# Changes to a minibinder against a phage neck protein

The target was a neck protein from unclassified Caudoviricetes.

Target sequence: MKPEDALKQAEHYLKSLKEIKTKYVAVGVLESEATKRVYGNDTTVGQVAAIHEYGLGNSPQRSFLKLPQELKQKEISTFINKQMEKVFEGMSVSKGLGLIGQYNLNLIQDAFASGGFGKWDGLDPYTVQRKGSSGILIDTGILKNSNSYEVR

Starting binder: MTKEEFEKLYKKLEKDYGSDDAYVEIVLPGDPSPPPKSKKDNSMNKFKKPSAEVPKKFYEKVKKELQ

In silico complex, binder last:
Amino acid sequence: MKPEDALKQAEHYLKSLKEIKTKYVAVGVLESEATKRVYGNDTTVGQVAAIHEYGLGNSPQRSFLKLPQELKQKEISTFINKQMEKVFEGMSVSKGLGLIGQYNLNLIQDAFASGGFGKWDGLDPYTVQRKGSSGILIDTGILKNSNSYEVR
Amino acid sequence: MTKEEFEKLYKKLEKDYGSDDAYVEIVLPGDPSPPPKSKKDNSMNKFKKPSAEVPKKFYEKVKKELQ
Repeated sequence: MKPEDALKQAEHYLKSLKEIKTKYVAVGVLESEATKRVYGNDTTVGQVAAIHEYGLGNSPQRSFLKLPQELKQKEISTFINKQMEKVFEGMSVSKGLGLIGQYNLNLIQDAFASGGFGKWDGLDPYTVQRKGSSGILIDTGILKNSNSYEVR
Repeated sequence: MTKEEFEKLYKKLEKDYGSDDAYVEIVLPGDPSPPPKSKKDNSMNKFKKPSAEVPKKFYEKVKKELQ
């Protein structure tokens, strides 16, 4: 009842405080995926990600990592706070971080599904002529499948 | 565990909550990407921990329910 539950809550709470100092969730094109080769040459997934995230060379910038963070800061912070409340009530730190990781991964996928929340340049005829629409679409398919999260 | 033991352990740990350490790291591509250009760009790789009010609220709740 209350005495037994109070001790259990105290132990869980202190354990959780200790764990959140050293644990976090990583989200994006993680190293195990980033080092994979594409196109049948020595180009890597990580290099494709950089080209599109930063708009390198003649590629338009199609940020899928930074842009969701910039546009959704409030929503991300609110979600984090809700998960940490659940952690302190009894959920494990690892599960809380996993839910936060999944939320951020969903925002990355939303960027691909929405054309960068409407912020990416469209594939109009001029852009297609300069950049090649088939190359952008191939790279988009690679990148959509290359993002993940990991609790560390 | 007594109330006093709980308070002592909490005080030892509280300094770490609300620090600049983040729960989330957004892994930006490093190879062949350029480095972040400013400290503001670096701050977008991480989210600061939520308000210290969340752990403080639960500390007070748990402390009250111990002996």

Every structure and binding outcome here was computed, not measured.

## Asp41Ala+Tyr59Trp

In the prediction, Asp41Ala+Tyr59Trp seemed to diminish affinity relative to the starting design, the first incumbent. Binder Tyr59, in helix 2, had rested against target Tyr13, while loop residue Asp41 had no stable partner. The mutant could not be placed reliably. Tryptophan may have been too bulky, but neither change was tested alone.

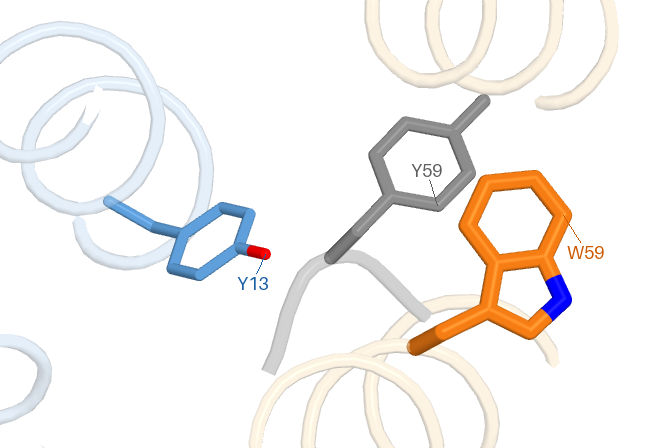
Tyr59Trp beside target Tyr13, with the old side chain gray, the new one orange and the target residue blue. Throughout, dashed lines are the polar contacts of just the one model drawn; the text counts only contacts that most of the models share.

## Tyr10Leu+Phe47Lys

For the modelled complex, Tyr10Leu+Phe47Lys was an affinity-reducing pair. Binder Tyr10, in helix 1, had touched target Tyr13 and Leu17, and Phe47, in strand 2, had covered target Gln69, Gln73 and Ile76. No dependable pose emerged, and losing either aromatic ring could have been responsible.

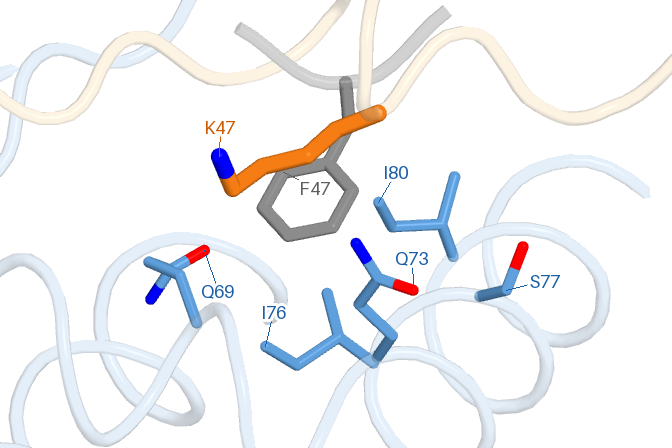
Phe47Lys with target Gln69, Gln73, Ile76, Ser77 and Ile80.

## Val27Ala+Lys57Arg

I'd call Val27Ala+Lys57Arg a predicted loser for binding. Binder loop residue Val27 had touched target Leu30 and paired its backbone with the target's own Val27, while Lys57, in helix 2, only grazed target Glu85. Alanine can keep backbone hydrogen bonds but offers less packing surface, a possible cause that the uncertain pose left unconfirmed.

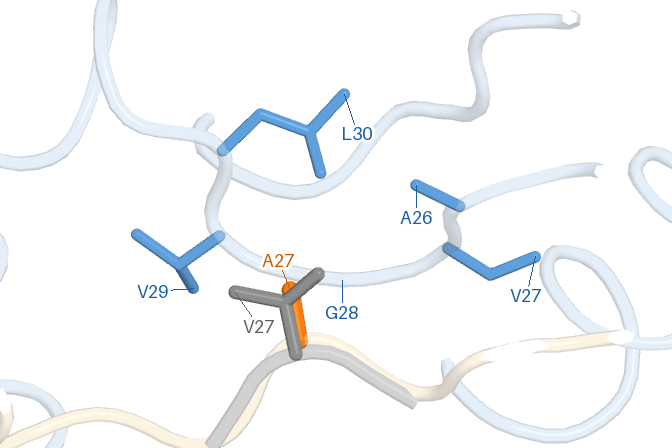
Val27Ala alongside target residues Ala26 to Leu30.

## Phe6Leu

Against the incumbent, Phe6Leu lost on predicted affinity. The ring of binder Phe6, in helix 1, had lain across target Ala10, Tyr13 and Leu14. The mutant had no convincing placement, suggesting that this spot needed the ring's size or shape as well as its nonpolar character.

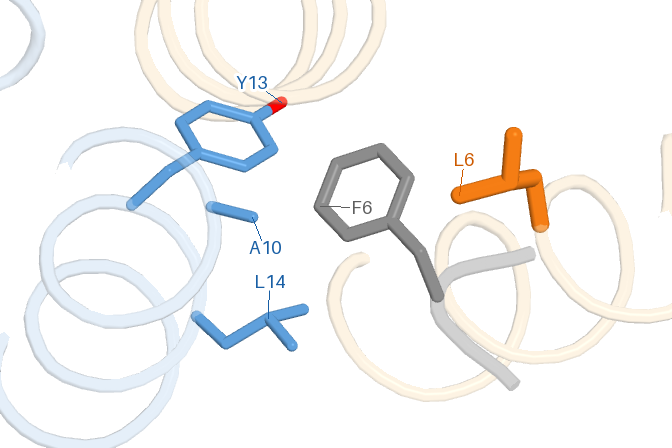
Phe6Leu laid onto the earlier design's pose, with target Ala10, Tyr13 and Leu14.

## Asp16Glu

Asp16Glu was expected to bind about as tightly as the incumbent, and was not kept. Binder Asp16, in helix 1, had formed a salt bridge with target Lys21, whereas the longer glutamate made no lasting contact. The bridge may have contributed little, or a new contact between binder Met1 and target Leu7 may have compensated.

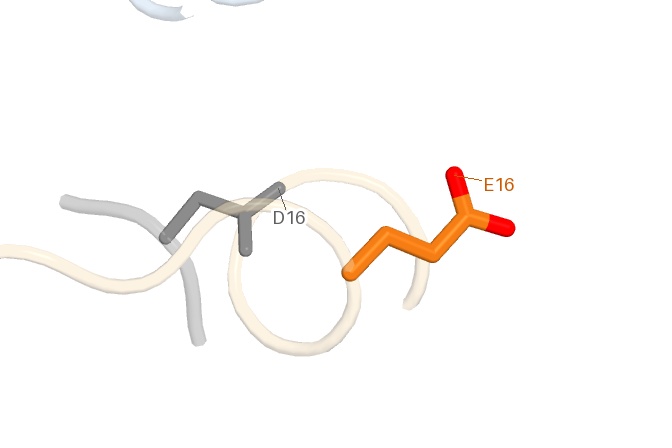
Asp16Glu with the old binder laid onto the new pose and no target residue near enough to draw.

## Leu9Glu+Ser43Pro

Leu9Glu+Ser43Pro seemed to enhance predicted affinity greatly, and this mutant became the incumbent. In binder helix 1, Glu9 touched target Leu14 as leucine had, and loop position 43 had no stable contact before or after. Elsewhere, binder Met1 reached target Leu7, binder Val62 reached target Tyr13, and binder Phe47 exchanged target Ile76 for Glu70.

These shifts did not readily explain so large a gain. Proline may have stiffened the loop, or glutamate may have suited a partly exposed site, but neither could be credited alone.

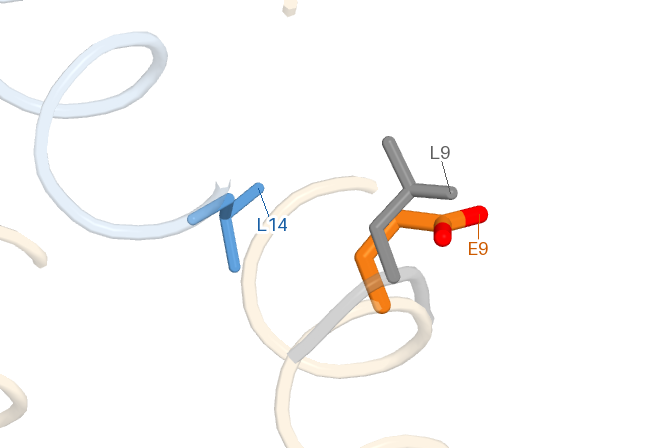
Leu9Glu beside target Leu14.

## Met1Gln+Ile26Trp

In the computed complex, Met1Gln+Ile26Trp was a strongly affinity-reducing pair. At the binder's N terminus, glutamine gave up methionine's contacts with target Leu7 and Leu14. In strand 1, Ile26 had touched target Leu65 and Gln69; tryptophan left Leu65, reached target Val27 and Asn104, and hydrogen-bonded to Gln69. The new contacts apparently could not offset the lost nonpolar packing or the cost of fitting a large ring.

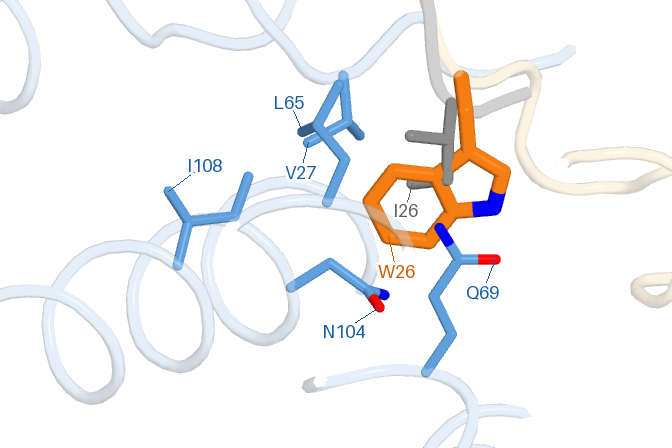
Ile26Trp among target Val27, Leu65, Gln69, Asn104 and Ile108.

## Phe6Ile+Leu28Phe

I'd call Phe6Ile+Leu28Phe a heavy loser for predicted binding. Binder loop residue Leu28 had leaned on target Leu65 and Lys66, and Phe6 on target Ala10, Tyr13 and Leu14. The mutant's pose was unresolved. As with Phe6Leu, an aliphatic side chain may have replaced the ring poorly, though added bulk at position 28 could also have hurt.

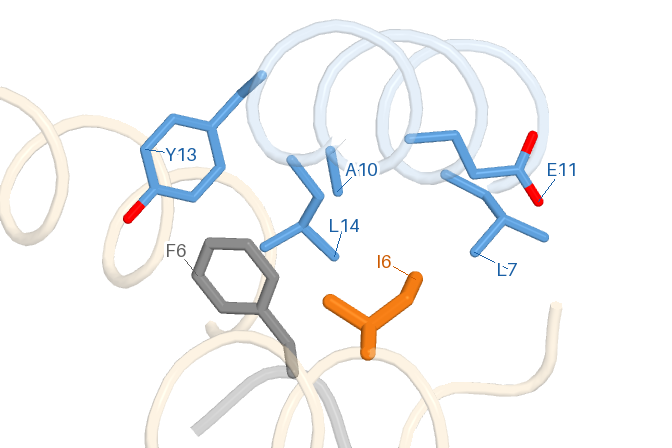
Phe6Ile with target Leu7, Ala10, Glu11, Tyr13 and Leu14.

## Val54Tyr

Val54Tyr lost to the incumbent on computed affinity. Binder Val54, in helix 2, had nestled among target Asn81, Met84, Glu85 and Phe88. Tyrosine kept only the polar partners, Asn81 and Glu85, probably because it was too large to settle against the hydrophobic ones.

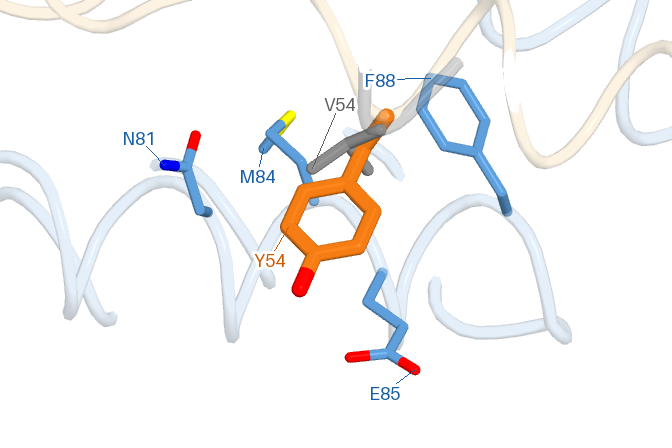
Val54Tyr with target Asn81, Met84, Glu85 and Phe88.

## Glu25Asp

Glu25Asp was expected to bind more weakly than the incumbent. In binder strand 1, both residues touched target Tyr24 and made backbone hydrogen bonds with target Val25 and Val27, so the local contacts did not explain the loss. Aspartate's lower preference for strands was one possible reason.

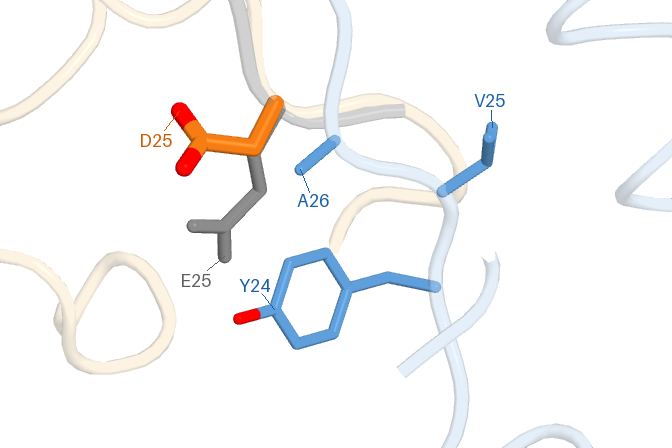
Glu25Asp alongside target Tyr24, Val25 and Ala26.

## Leu66Ser

Leu66Ser seemed to diminish modelled affinity sharply. Near the end of binder helix 2, Leu66 had covered target Ala6, Leu7 and Ala10. No trustworthy pose was found with serine, which was probably too small and polar for this hydrophobic patch.

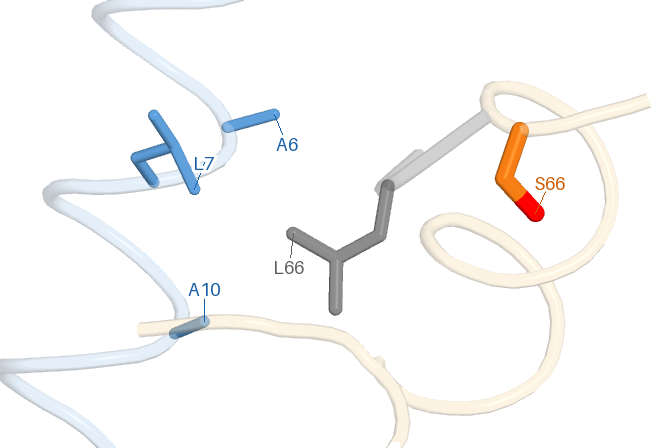
Leu66Ser laid onto the earlier design's pose, with target Ala6, Leu7 and Ala10.

## Ser51Val+Phe58Pro

For the predicted complex, Ser51Val+Phe58Pro was an affinity-reducing combination. Binder loop position 51 lost its backbone hydrogen bond to target Asn81. In helix 2, Pro58 kept phenylalanine's partners, target Tyr13, Glu85, Phe88 and Glu89, but proline offers less surface and tends to distort helices. Either change could have mattered.

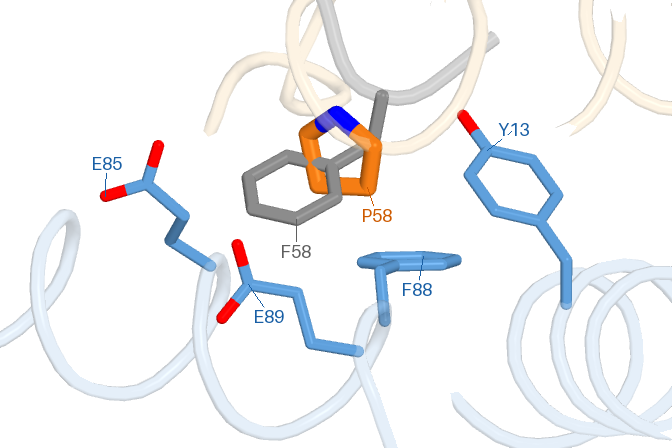
Phe58Pro among target Tyr13, Glu85, Phe88 and Glu89.

## Val62Met

I'd call Val62Met a loser for modelled binding. Binder Val62, in helix 2, had met target Gln9, Ala10 and Tyr13. Methionine traded Tyr13 for target Ala6, and nearby binder Phe58 traded target Glu85 for Gln9, suggesting that the longer side chain disturbed the helix's fit.

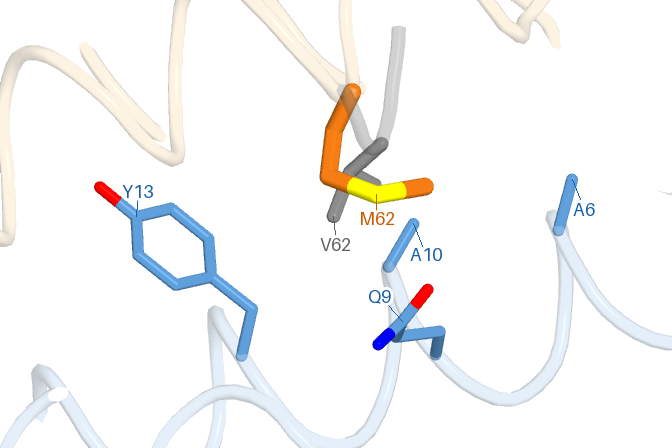
Val62Met with target Ala6, Gln9, Ala10 and Tyr13.

## Tyr23Leu

Against the incumbent, Tyr23Leu won on predicted affinity by a wide margin and was carried forward. In binder strand 1, leucine kept the backbone hydrogen bond to target Val25 and the packing against Met84 and Leu97, but released Ile20 and Ile80. Binder Phe47 picked up target Ile76 and Ile80, and binder Lys49 hydrogen-bonded to the backbone of target Ile20.

A smaller side chain without a hydroxyl plausibly fitted this hydrophobic site better. The same Phe47 contacts had appeared with Glu25Asp, so they were unlikely to be the whole explanation.

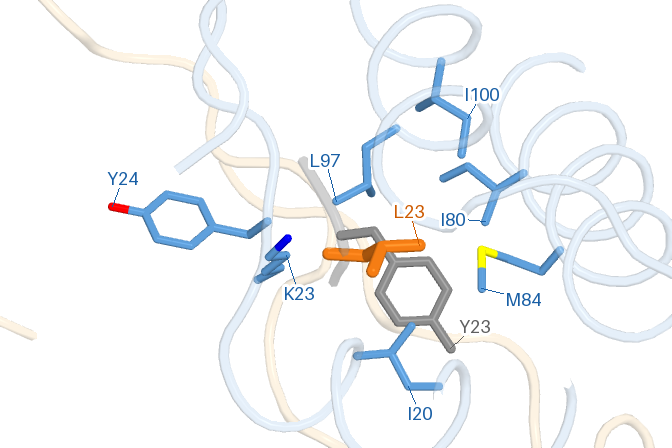
Tyr23Leu among target residues including Ile20, Ile80, Met84 and Leu97.

## Tyr10Phe

Tyr10Phe was expected to bind far more weakly than the new incumbent. The ring in binder helix 1 still lay against target Tyr13 and Leu17, leaving the drop unexplained by contacts. Tyr10Leu had also removed the hydroxyl, which perhaps supported the binder's own fold.

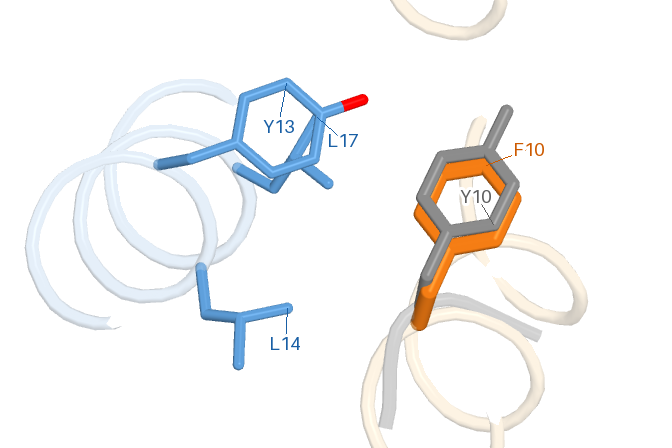
Tyr10Phe beside target Tyr13, Leu14 and Leu17.

## Pro34Glu

Pro34Glu seemed to leave predicted affinity roughly intact and was not adopted. Neither residue at this binder loop position engaged the target consistently, which probably explained the tolerance.

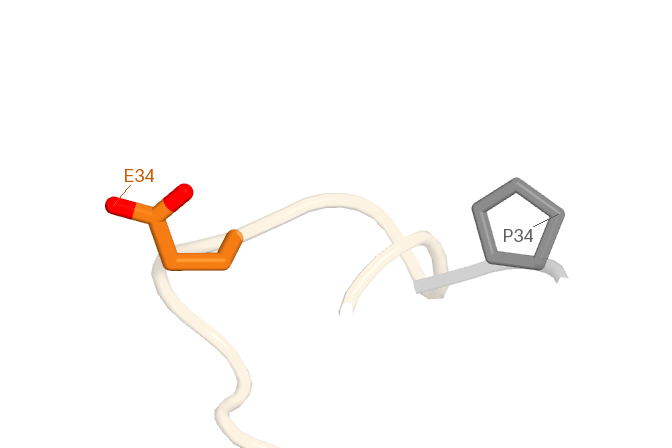
Pro34Glu with the old binder laid onto the new pose and no target residue within drawing range.

## Ala22Glu+Lys49Phe

In the modelled complex, Ala22Glu+Lys49Phe was a severely affinity-reducing pair. Both lay in binder loops, where Ala22 had brushed target Tyr24 and Lys49 had hydrogen-bonded to the backbone of target Ile20. Neither replacement held a contact, and binder Lys57 lost a salt bridge to target Glu85. The missing polar links offered a plausible cause, though the new charge at position 22 could have contributed.

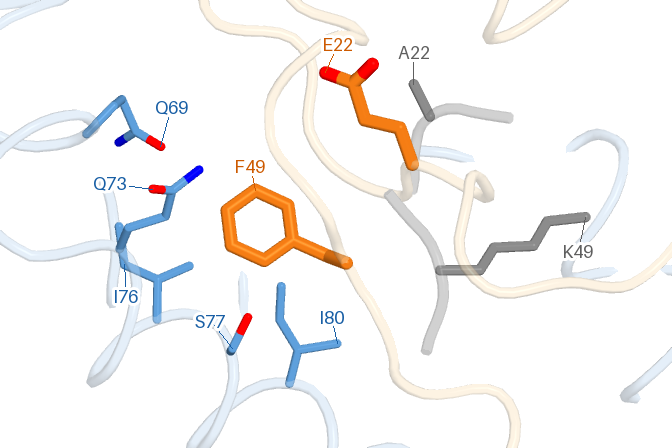
Ala22Glu+Lys49Phe with the old binder laid onto the new pose, showing target Gln69, Gln73, Ile76, Ser77 and Ile80.

## Leu9Glu+Tyr23Leu+Ser43Pro

The best design carried Leu9Glu+Tyr23Leu+Ser43Pro and was predicted to bind far better than the start, with a confidently modelled interface.

Final binder: MTKEEFEKEYKKLEKDYGSDDALVEIVLPGDPSPPPKSKKDNPMNKFKKPSAEVPKKFYEKVKKELQ

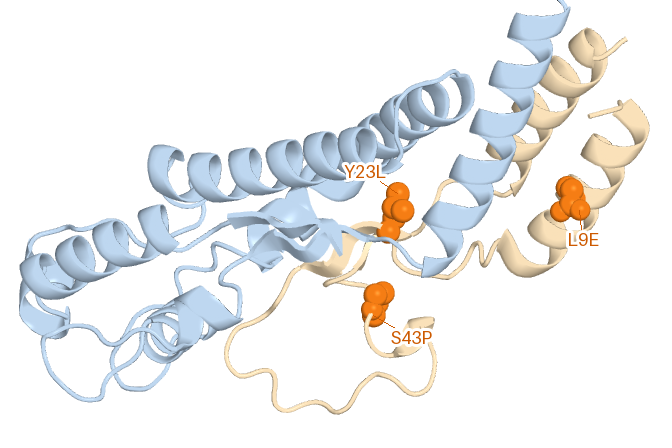
The whole final complex, with the target pale blue, the binder pale orange and side chains that differ from the start as orange spheres.

## What this target wanted from a binder

The predictions favored hydrophobic cover for the target helix spanning Ala6 to Leu17, with phenylalanine at binder position 6, tyrosine at 10, compact valine at 62 and leucine at 66. Valine also suited binder position 54, against target Phe88. Along target Val25 to Val27, they favored a backbone-paired binder strand, with glutamate over aspartate at 25 and leucine over tyrosine at 23, the leucine facing target Met84 and Leu97.

Support for binder Glu9 and Pro43, and for keeping Ile26, Val27, Leu28, Phe47, Lys49, Phe58 and Tyr59, came only from paired changes. The predictions argued against enlarging the binder's valines at 54 and 62, removing the ring at 6 or the hydroxyl at 10, and putting a small polar residue at 66.